# Shaping a helical minibinder against PhoU

Our target was PhoU, a phosphate transport system regulatory protein from Actinomycetes.

Target sequence: MRDAYHEELDSIGEGLVEMARLVGSAVGRATTAMLDADLKLAESVIAADQKVDDLQHDLEARAIALLARQQPVATDLRIVVTSLRMSADLERSGDLAQHVAKLARLRFPESAVPRDLHATILEMGQLAQRLMAKAAEVIITEGRRPGCSSWSRTTTRWTCCTGLLFQHLI

Starting binder: MSRRRRDDDDDDREYRRLILDIYQGAAAHAIQFLLALAEALGIDTDDLRDAARDYQRARDGGEDEALRAFERLMRRARRVEDRL

Predicted starting complex, target first:
């Protein structure tokens, strides 16, 4: 029972890693499609969005089931709640990548980006892709360290205000 | 109708704002995702949080002010990334 509980927490972390990789790829490809007016690449981003949505729903269902069956306390509750917030941020980024790809498709064969914004758009897209890839690598690495058994045991400094800080950026 | 043709210039300005809003949103969510992870690992994020507040205030200003504040936000996010 205790081992199955920690395996469920680890599977939530694995879901976040898979989502981060898919969304990072989608943002990168959407940015390239936008800047290069690449119709085929734009269509690949649009086609891939269902997988991101499916992963988010699956991860949320598993987190809710864990909360309903277990009464996680303190640190474990924070991990589950933070994982749900992280999943929502990834889904929003993926949804925005799909919107970018749809704009690239709509404007094809013309460029979808005003010329003076090309460098800015590239920088933002590359940063978003890189940060998601880096976060995925870190989640995997922390799960594999000797003496660190799972995503559930990687943190002592969760903050309840992280989501509140960025709520108004969108 | 001549009004509809003149509205094409306003539509171009709205399209520019839409693209910037979409990309600033996508990058902000990626930064928020990284921030949660960095704080969980005990990495100092105070400068990044301050830059995020500065960007939030600058969003109500002109486009150039918001873009400069977002550029500073991206630099702070890169510093946190390097510590990971």
């Amino acid at each position: 029972m205790r081992d199955a509980y920690h395996e469920e927490l680890d599977s939530i972390g694995e879901g976040l890693v898979e989502m981060a990789r898919l969304v990072g790829s989608a943002v990168g490809r959407a940015t390239t499609a936008m800047l290069d007016a690449d119709l085929k690449l734009a269509e690949s981003v649009i086609a891939a969005d269902q997988k991101v949505d499916d992963l988010q729903h699956d991860l949320e269902a598993r987190a809710i089931a864990l909360l309903a069956r277990q009464q996680p306390v303190a640190t474990d509750l924070r991990i589950v709640v933070t994982s749900l917030r992280m999943s929502a941020d990834l889904e929003r980024s993926g949804d925005l990548a799909q919107h970018v790809a749809k704009l690239a498709r709509l404007r094809f064969p013309e460029s979808a980006v005003p010329r003076d914004l090309h460098a800015t758009i590239l920088e933002m897209g590359q940063l978003a892709q890189r940060l998601m890839a880096k976060a995925a690598e870190v989640i995997i690495t922390e799960g594999r360290r000797p003496g660190c058994s799972s995503w559930s045991r990687t943190t002592t400094r969760w903050t309840c205000c992280t989501g509140l800080l960025f709520q108004h950026l969108i | 109708m001549s009004r509809r043709r003149r509205d094409d210039d306003d539509d171009d300005r709205e399209y520019r704002r839409l693209i910037l809003d979409i990309y600033q949103g996508a990058a902000a969510h990626a930064i928020q995702f990284l921030l949660a992870l960095a704080e969980a690992l005990g990495i100092d994020t105070d400068d990044l949080r301050d830059a995020a507040r500065d960007y939030q205030r600058a969003r109500d200003g002109g486009e150039d002010e918001a873009l400069r504040a977002f550029e500073r936000l991206m630099r702070r996010a890169r510093r946190v990334e390097d510590r990971l």

The starting design, an 84-residue minibinder, laid its first helix along the target's helices and added contacts from its second and third. Every structure and outcome here was predicted by computer, and none was tested in the laboratory.

## Glu81 and the third helix

We begin with E81D, which sharply weakened predicted affinity. The binder's Glu81 had formed a salt bridge with the target's Arg130 and rested against Leu131 and Lys134. Aspartate kept the charge on a shorter side chain, yet no reliable complex emerged, suggesting that reach mattered.

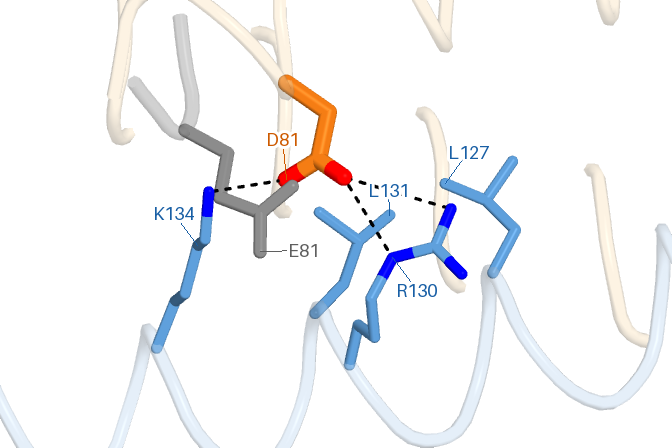
E81D beside the target's Arg130, Leu131 and Lys134, with the old side chain gray, the new one orange and target residues blue. Here and below, any dashes link polar atoms that lie close in one sampled model; the description keeps to bonds found in a majority of the models.

E81Q made the binder far less sticky in the model. Glutamine still reached the target's Leu131 but lost the salt bridge. Taken together, these variants suggested that the position needed both length and negative charge.

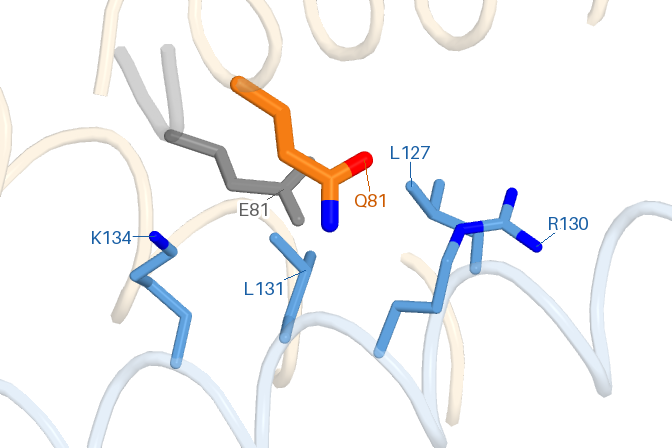
E81Q beside the target's Arg130, Leu131 and Lys134.

With H29R/Q32L/F33P/E81I, computed affinity fell steeply from the running best, still the starting design. The binder's His29 and Gln32 gave up hydrogen bonds to the target's Asp89, and the new arginine sat near the like-charged Arg92. Proline, a helix breaker, surrendered Phe33's hold on the target's Ala20, Met86, Leu90 and Ala135, while isoleucine lost the Arg130 salt bridge. Any of these could have hurt.

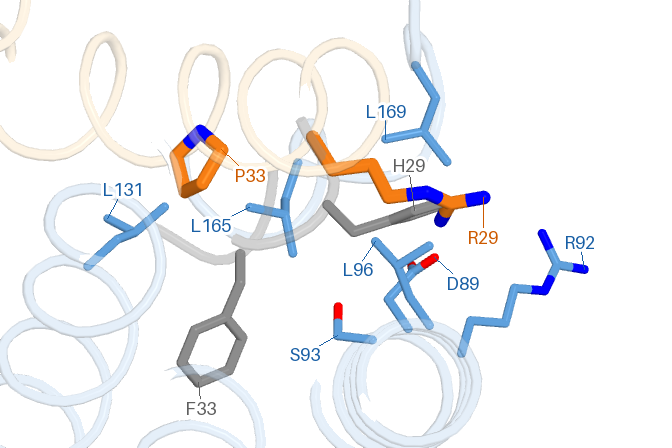
H29R and F33P, with target residues including Asp89, Arg92 and Leu131.

The Y15H/R59K/F70K/M74F variant was predicted to perform much worse than the running best. His15 kept a hydrogen bond to the backbone of the target's Ala112 but lost its packing there, and Lys59 let go of the target's Ile170. Lys70 traded contact with the target's Met124 for a salt bridge to Glu123, while Phe74 kept methionine's partners. The new salt bridge evidently could not rescue the set.

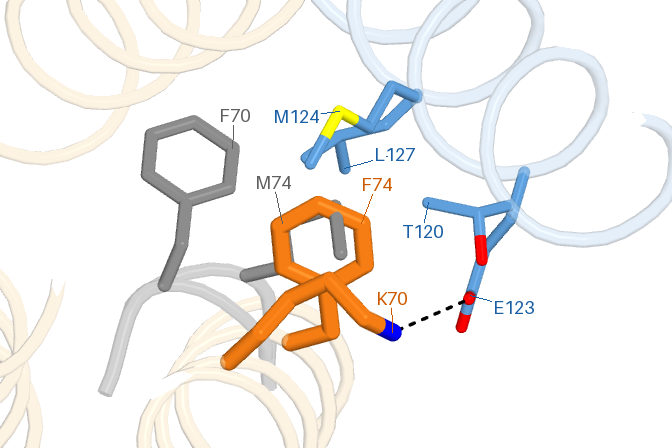
M74F and F70K beside the target's Thr120, Glu123, Met124 and Leu127.

F70H alone probably gave a far weaker binder. The binder's Phe70 had leaned on the target's Met124, and with histidine the complex could not be placed reliably. A smaller, more polar ring may suit that greasy neighbor poorly.

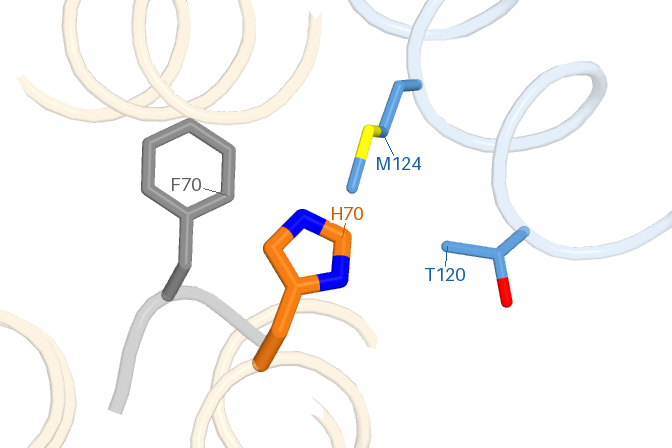
F70H near the target's Thr120 and Met124.

## Along the first helix

I19V/I31V/L41F/R59K weakened predicted affinity. Val19 kept the target's Met34 and Ile121 as partners, Val31 only grazed Leu131, and Lys59 again lost Ile170. Phe41 added contacts with the target's Val138 and Trp158, but the binder shifted and its Gln32 lost the hydrogen bond to Asp89. No single substitution could be blamed.

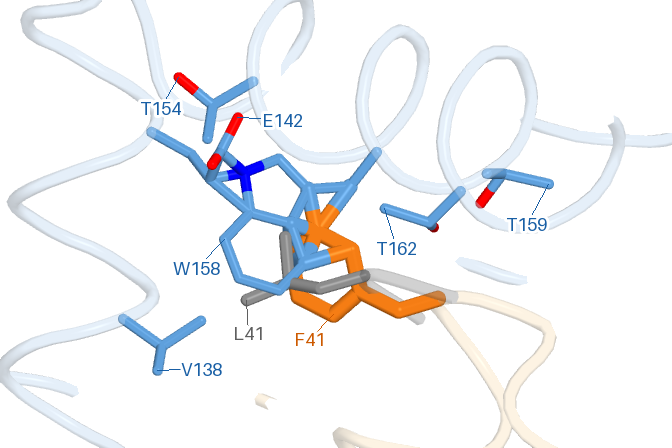
L41F near the target's Val138, Glu142 and Trp158.

I31E left the modelled binder much less sticky. Its Ile31 had only brushed the target's Leu127 and Leu131, yet glutamate yielded no dependable pose. A charge beside those leucines was probably costly.

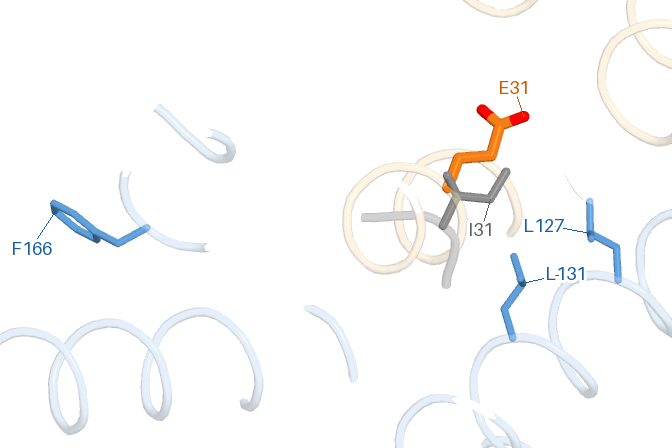
I31E beside the target's Leu127, Leu131 and Phe166.

Predicted affinity also dropped far below the running best with H29R/A40R/F70L/M74H. This time Arg29 formed a salt bridge with the target's Asp89, and Arg40 met Cys160 instead of Trp158. Leu70 retained the target's Met124, and His74 hydrogen-bonded to Glu123. Elsewhere, contacts with the target's Leu96 and Met132 and the Gln32 hydrogen bond vanished, perhaps outweighing those gains.

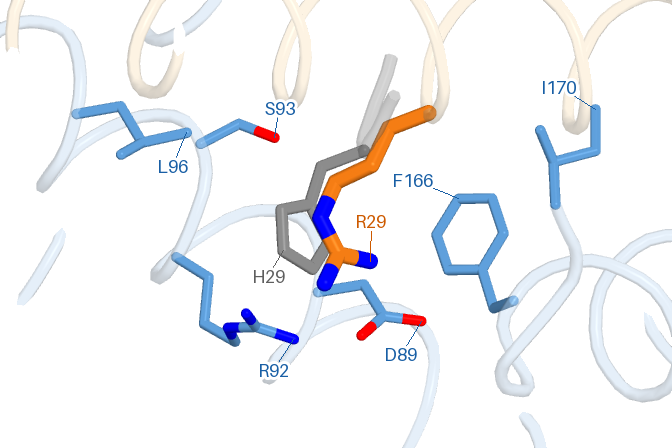
H29R near the target's Asp89, Arg92 and Ser93.

The Y15W variant was expected to outperform the running best. Tryptophan preserved tyrosine's contacts with the target's Arg107 and Ala112, including the backbone hydrogen bond, and also reached Leu103. Its larger ring plausibly covered more nonpolar surface. Y15W was carried forward.

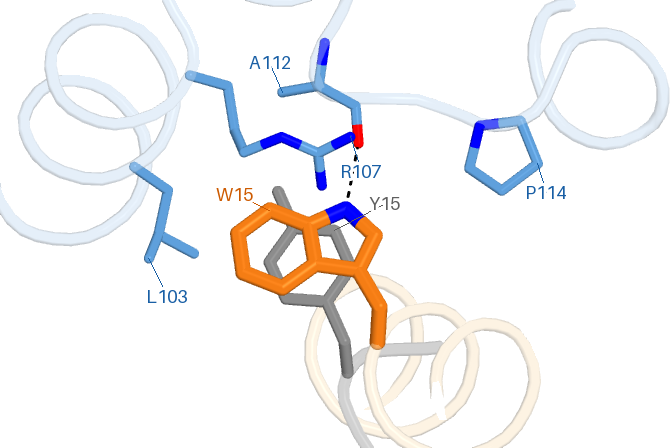
Y15W beside the target's Leu103, Arg107 and Ala112.

Against this new running best, H29E was probably a much weaker binder. Glutamate exchanged histidine's hydrogen bond to the target's Asp89 for a salt bridge with Arg92. The pose moved, losing contacts with the target's Ser93 and Leu96. Repulsion from Asp89 may have contributed.

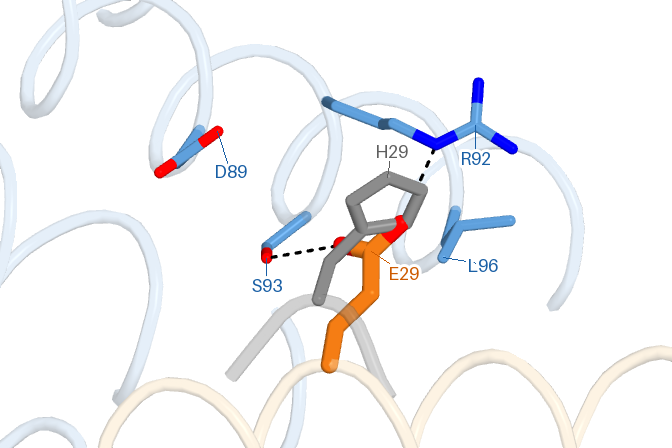
H29E among the target's Asp89, Arg92, Ser93 and Leu96.

R16Y/I22V/H29Y/Q32E cut predicted affinity severely and left no trustworthy pose. It removed the binder's Arg16, the salt-bridge partner of the target's Asp116, and shortened Ile22, which had touched Leu96 and His99. It also replaced both binder residues beside the target's Asp89, one with a like charge. Their separate effects remained unknown.

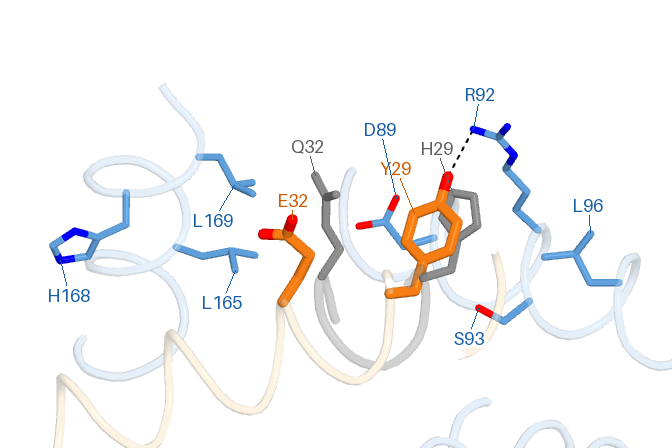
H29Y and Q32E near the target's Asp89, Arg92 and His168.

## The edges of the interface

D12E rendered the binder far less sticky in the prediction. Its Asp12 had made no lasting contact, and the longer glutamate gained a salt bridge with the target's Arg107. Farther along the helix, however, contacts with the target's Ser93 and Leu96 disappeared. The new pairing may have drawn the helix out of position.

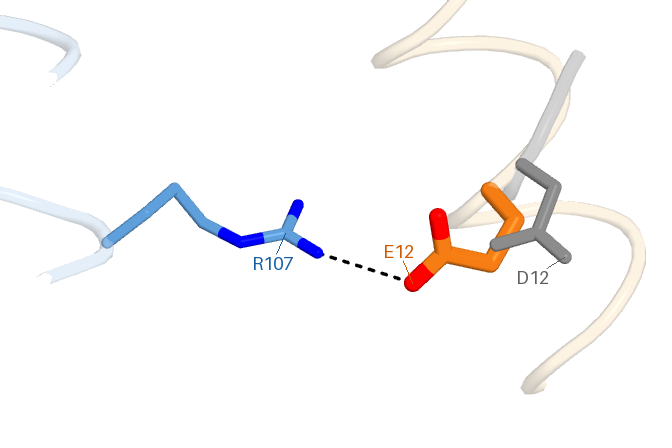
D12E beside the target's Arg107.

With L84Q, computed affinity was greatly diminished. The binder's terminal Leu84 had nestled against the target's Lys134 and Val138, whereas glutamine gave no credible complex. That patch seemed to prefer a nonpolar partner.

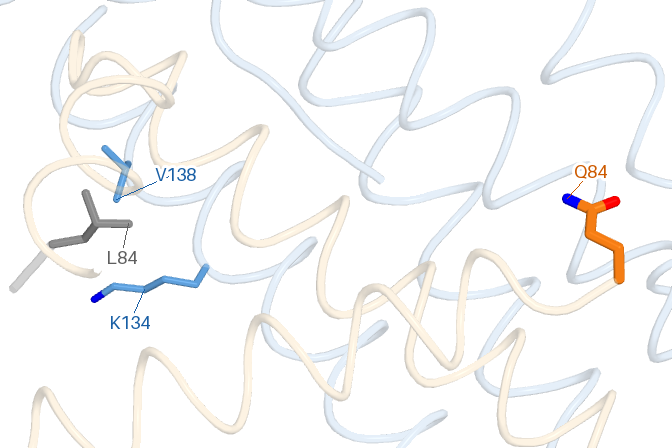
L84Q, laid onto the earlier design's pose, beside the target's Lys134 and Val138.

The R83P variant was predicted to fare far worse than the running best, with no settled pose. The binder's Arg83 had no consistent target partner, so contacts did not explain this. Proline may have distorted the end of the third helix, between Glu81 and Leu84.

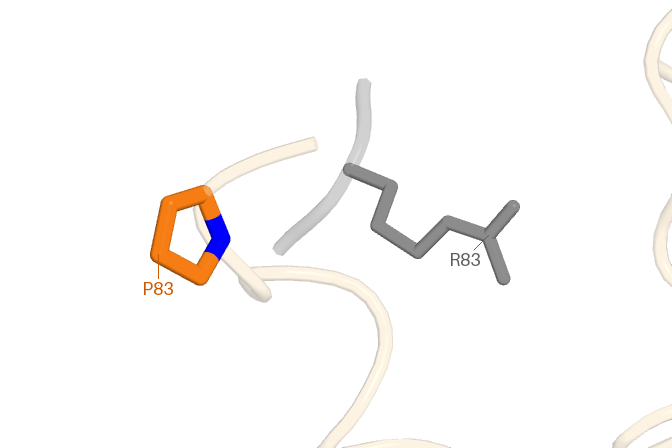
R83P, laid onto the earlier design's pose, with no target residue close enough to draw.

## The middle and far end of the first helix

A26L/L34T/E39V/Q56E was probably a stronger binder than the running best. Leu26 kept alanine's backbone hydrogen bond to the target's Ser93 and its contact with Leu96, while adding Val27 and Ala97. Thr34 still touched the target's Leu131, Val39 lost a faint contact with Cys161, and Glu56 released Leu169 and Ile170. Better filling by Leu26 was an appealing explanation, but no variant isolated it. All four substitutions were carried forward.

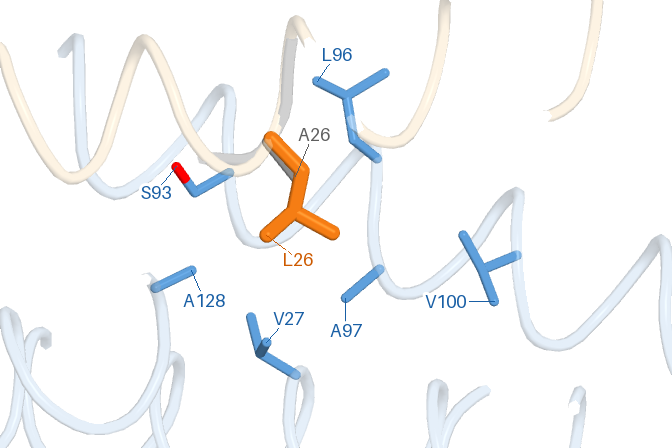
A26L among the target's Val27, Ser93, Leu96 and Ala97.

L20A/Q32L/L37F/A40N greatly weakened predicted affinity relative to that design. Ala20 no longer reached the target's Leu117, and Leu32 could not hydrogen-bond to Asp89. Phe37 spread onto the target's Met86 and Ile139, while Asn40 bonded to Thr154 in place of alanine's link to Arg157. The additions apparently failed to cover the losses.

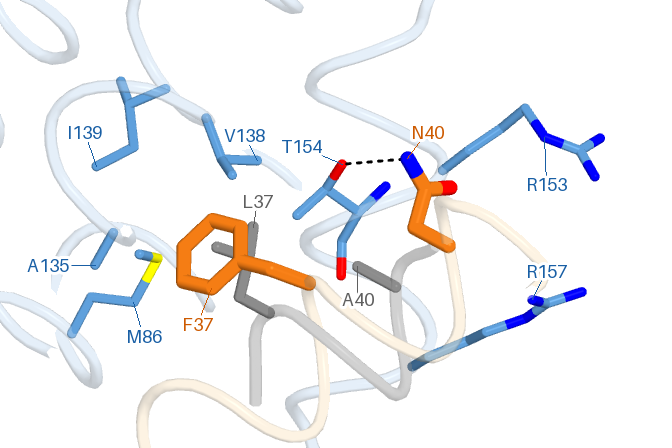
L37F and A40N near target residues including Met86, Ile139, Thr154 and Arg157.

A30I made the modelled binder much less sticky. Isoleucine kept alanine's contacts with the target's Ala128, Leu131 and Met132 and added Ser93, but the binder's Ile19 slipped off Ile121. The branched side chain probably crowded a space sized for alanine.

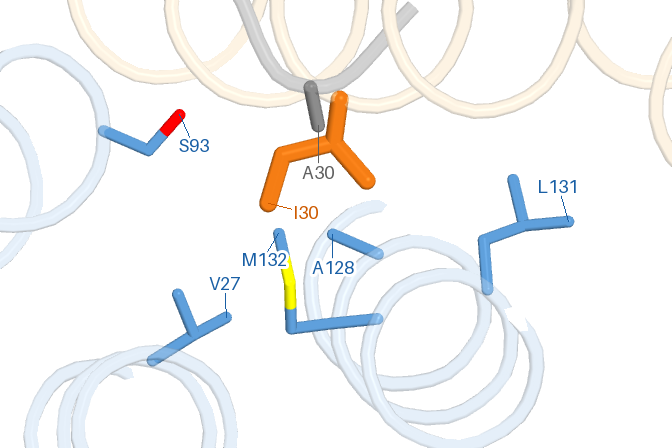
A30I among the target's Ser93, Ala128, Leu131 and Met132.

## What PhoU asks of a binder

The best design overall carried Y15W/A26L/L34T/E39V/Q56E. It was predicted to bind far better than the start, with a confidently modelled interface.

Final binder: MSRRRRDDDDDDREWRRLILDIYQGLAAHAIQFTLALAVALGIDTDDLRDAARDYERARDGGEDEALRAFERLMRRARRVEDRL

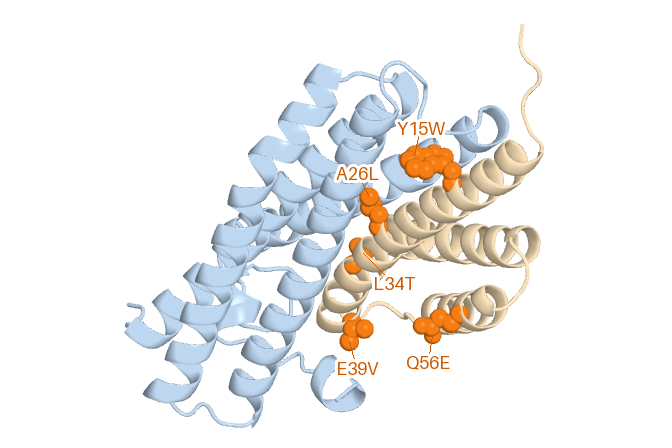
The final complex, with the target pale blue, the binder pale orange and side chains that differ from the start as orange spheres.

The predictions favored a long, largely nonpolar helical face with closely matched side chains. That meant a large aromatic at binder position 15, against the target's Leu103, Arg107 and Ala112, and a small alanine at 30. Leucine at 26 belonged to a favored combination. The binder's Tyr23, hydrogen-bonded to the target's Thr31, and its Phe33, against Met86 and Leu90, also sat at the core, though neither was tested alone. Binder positions 31, 70 and 84 did best with hydrophobic residues.

Among polar contacts, the models favored the binder's His29 beside the target's Asp89 and its full-length Glu81 opposite Arg130. The best design also retained binder Gln32 facing Asp89 and Arg16 facing Asp116. The predictions argued against proline in these helices, bulk at position 30, polar replacements at those hydrophobic sites, and new salt bridges that came at the expense of the central contacts.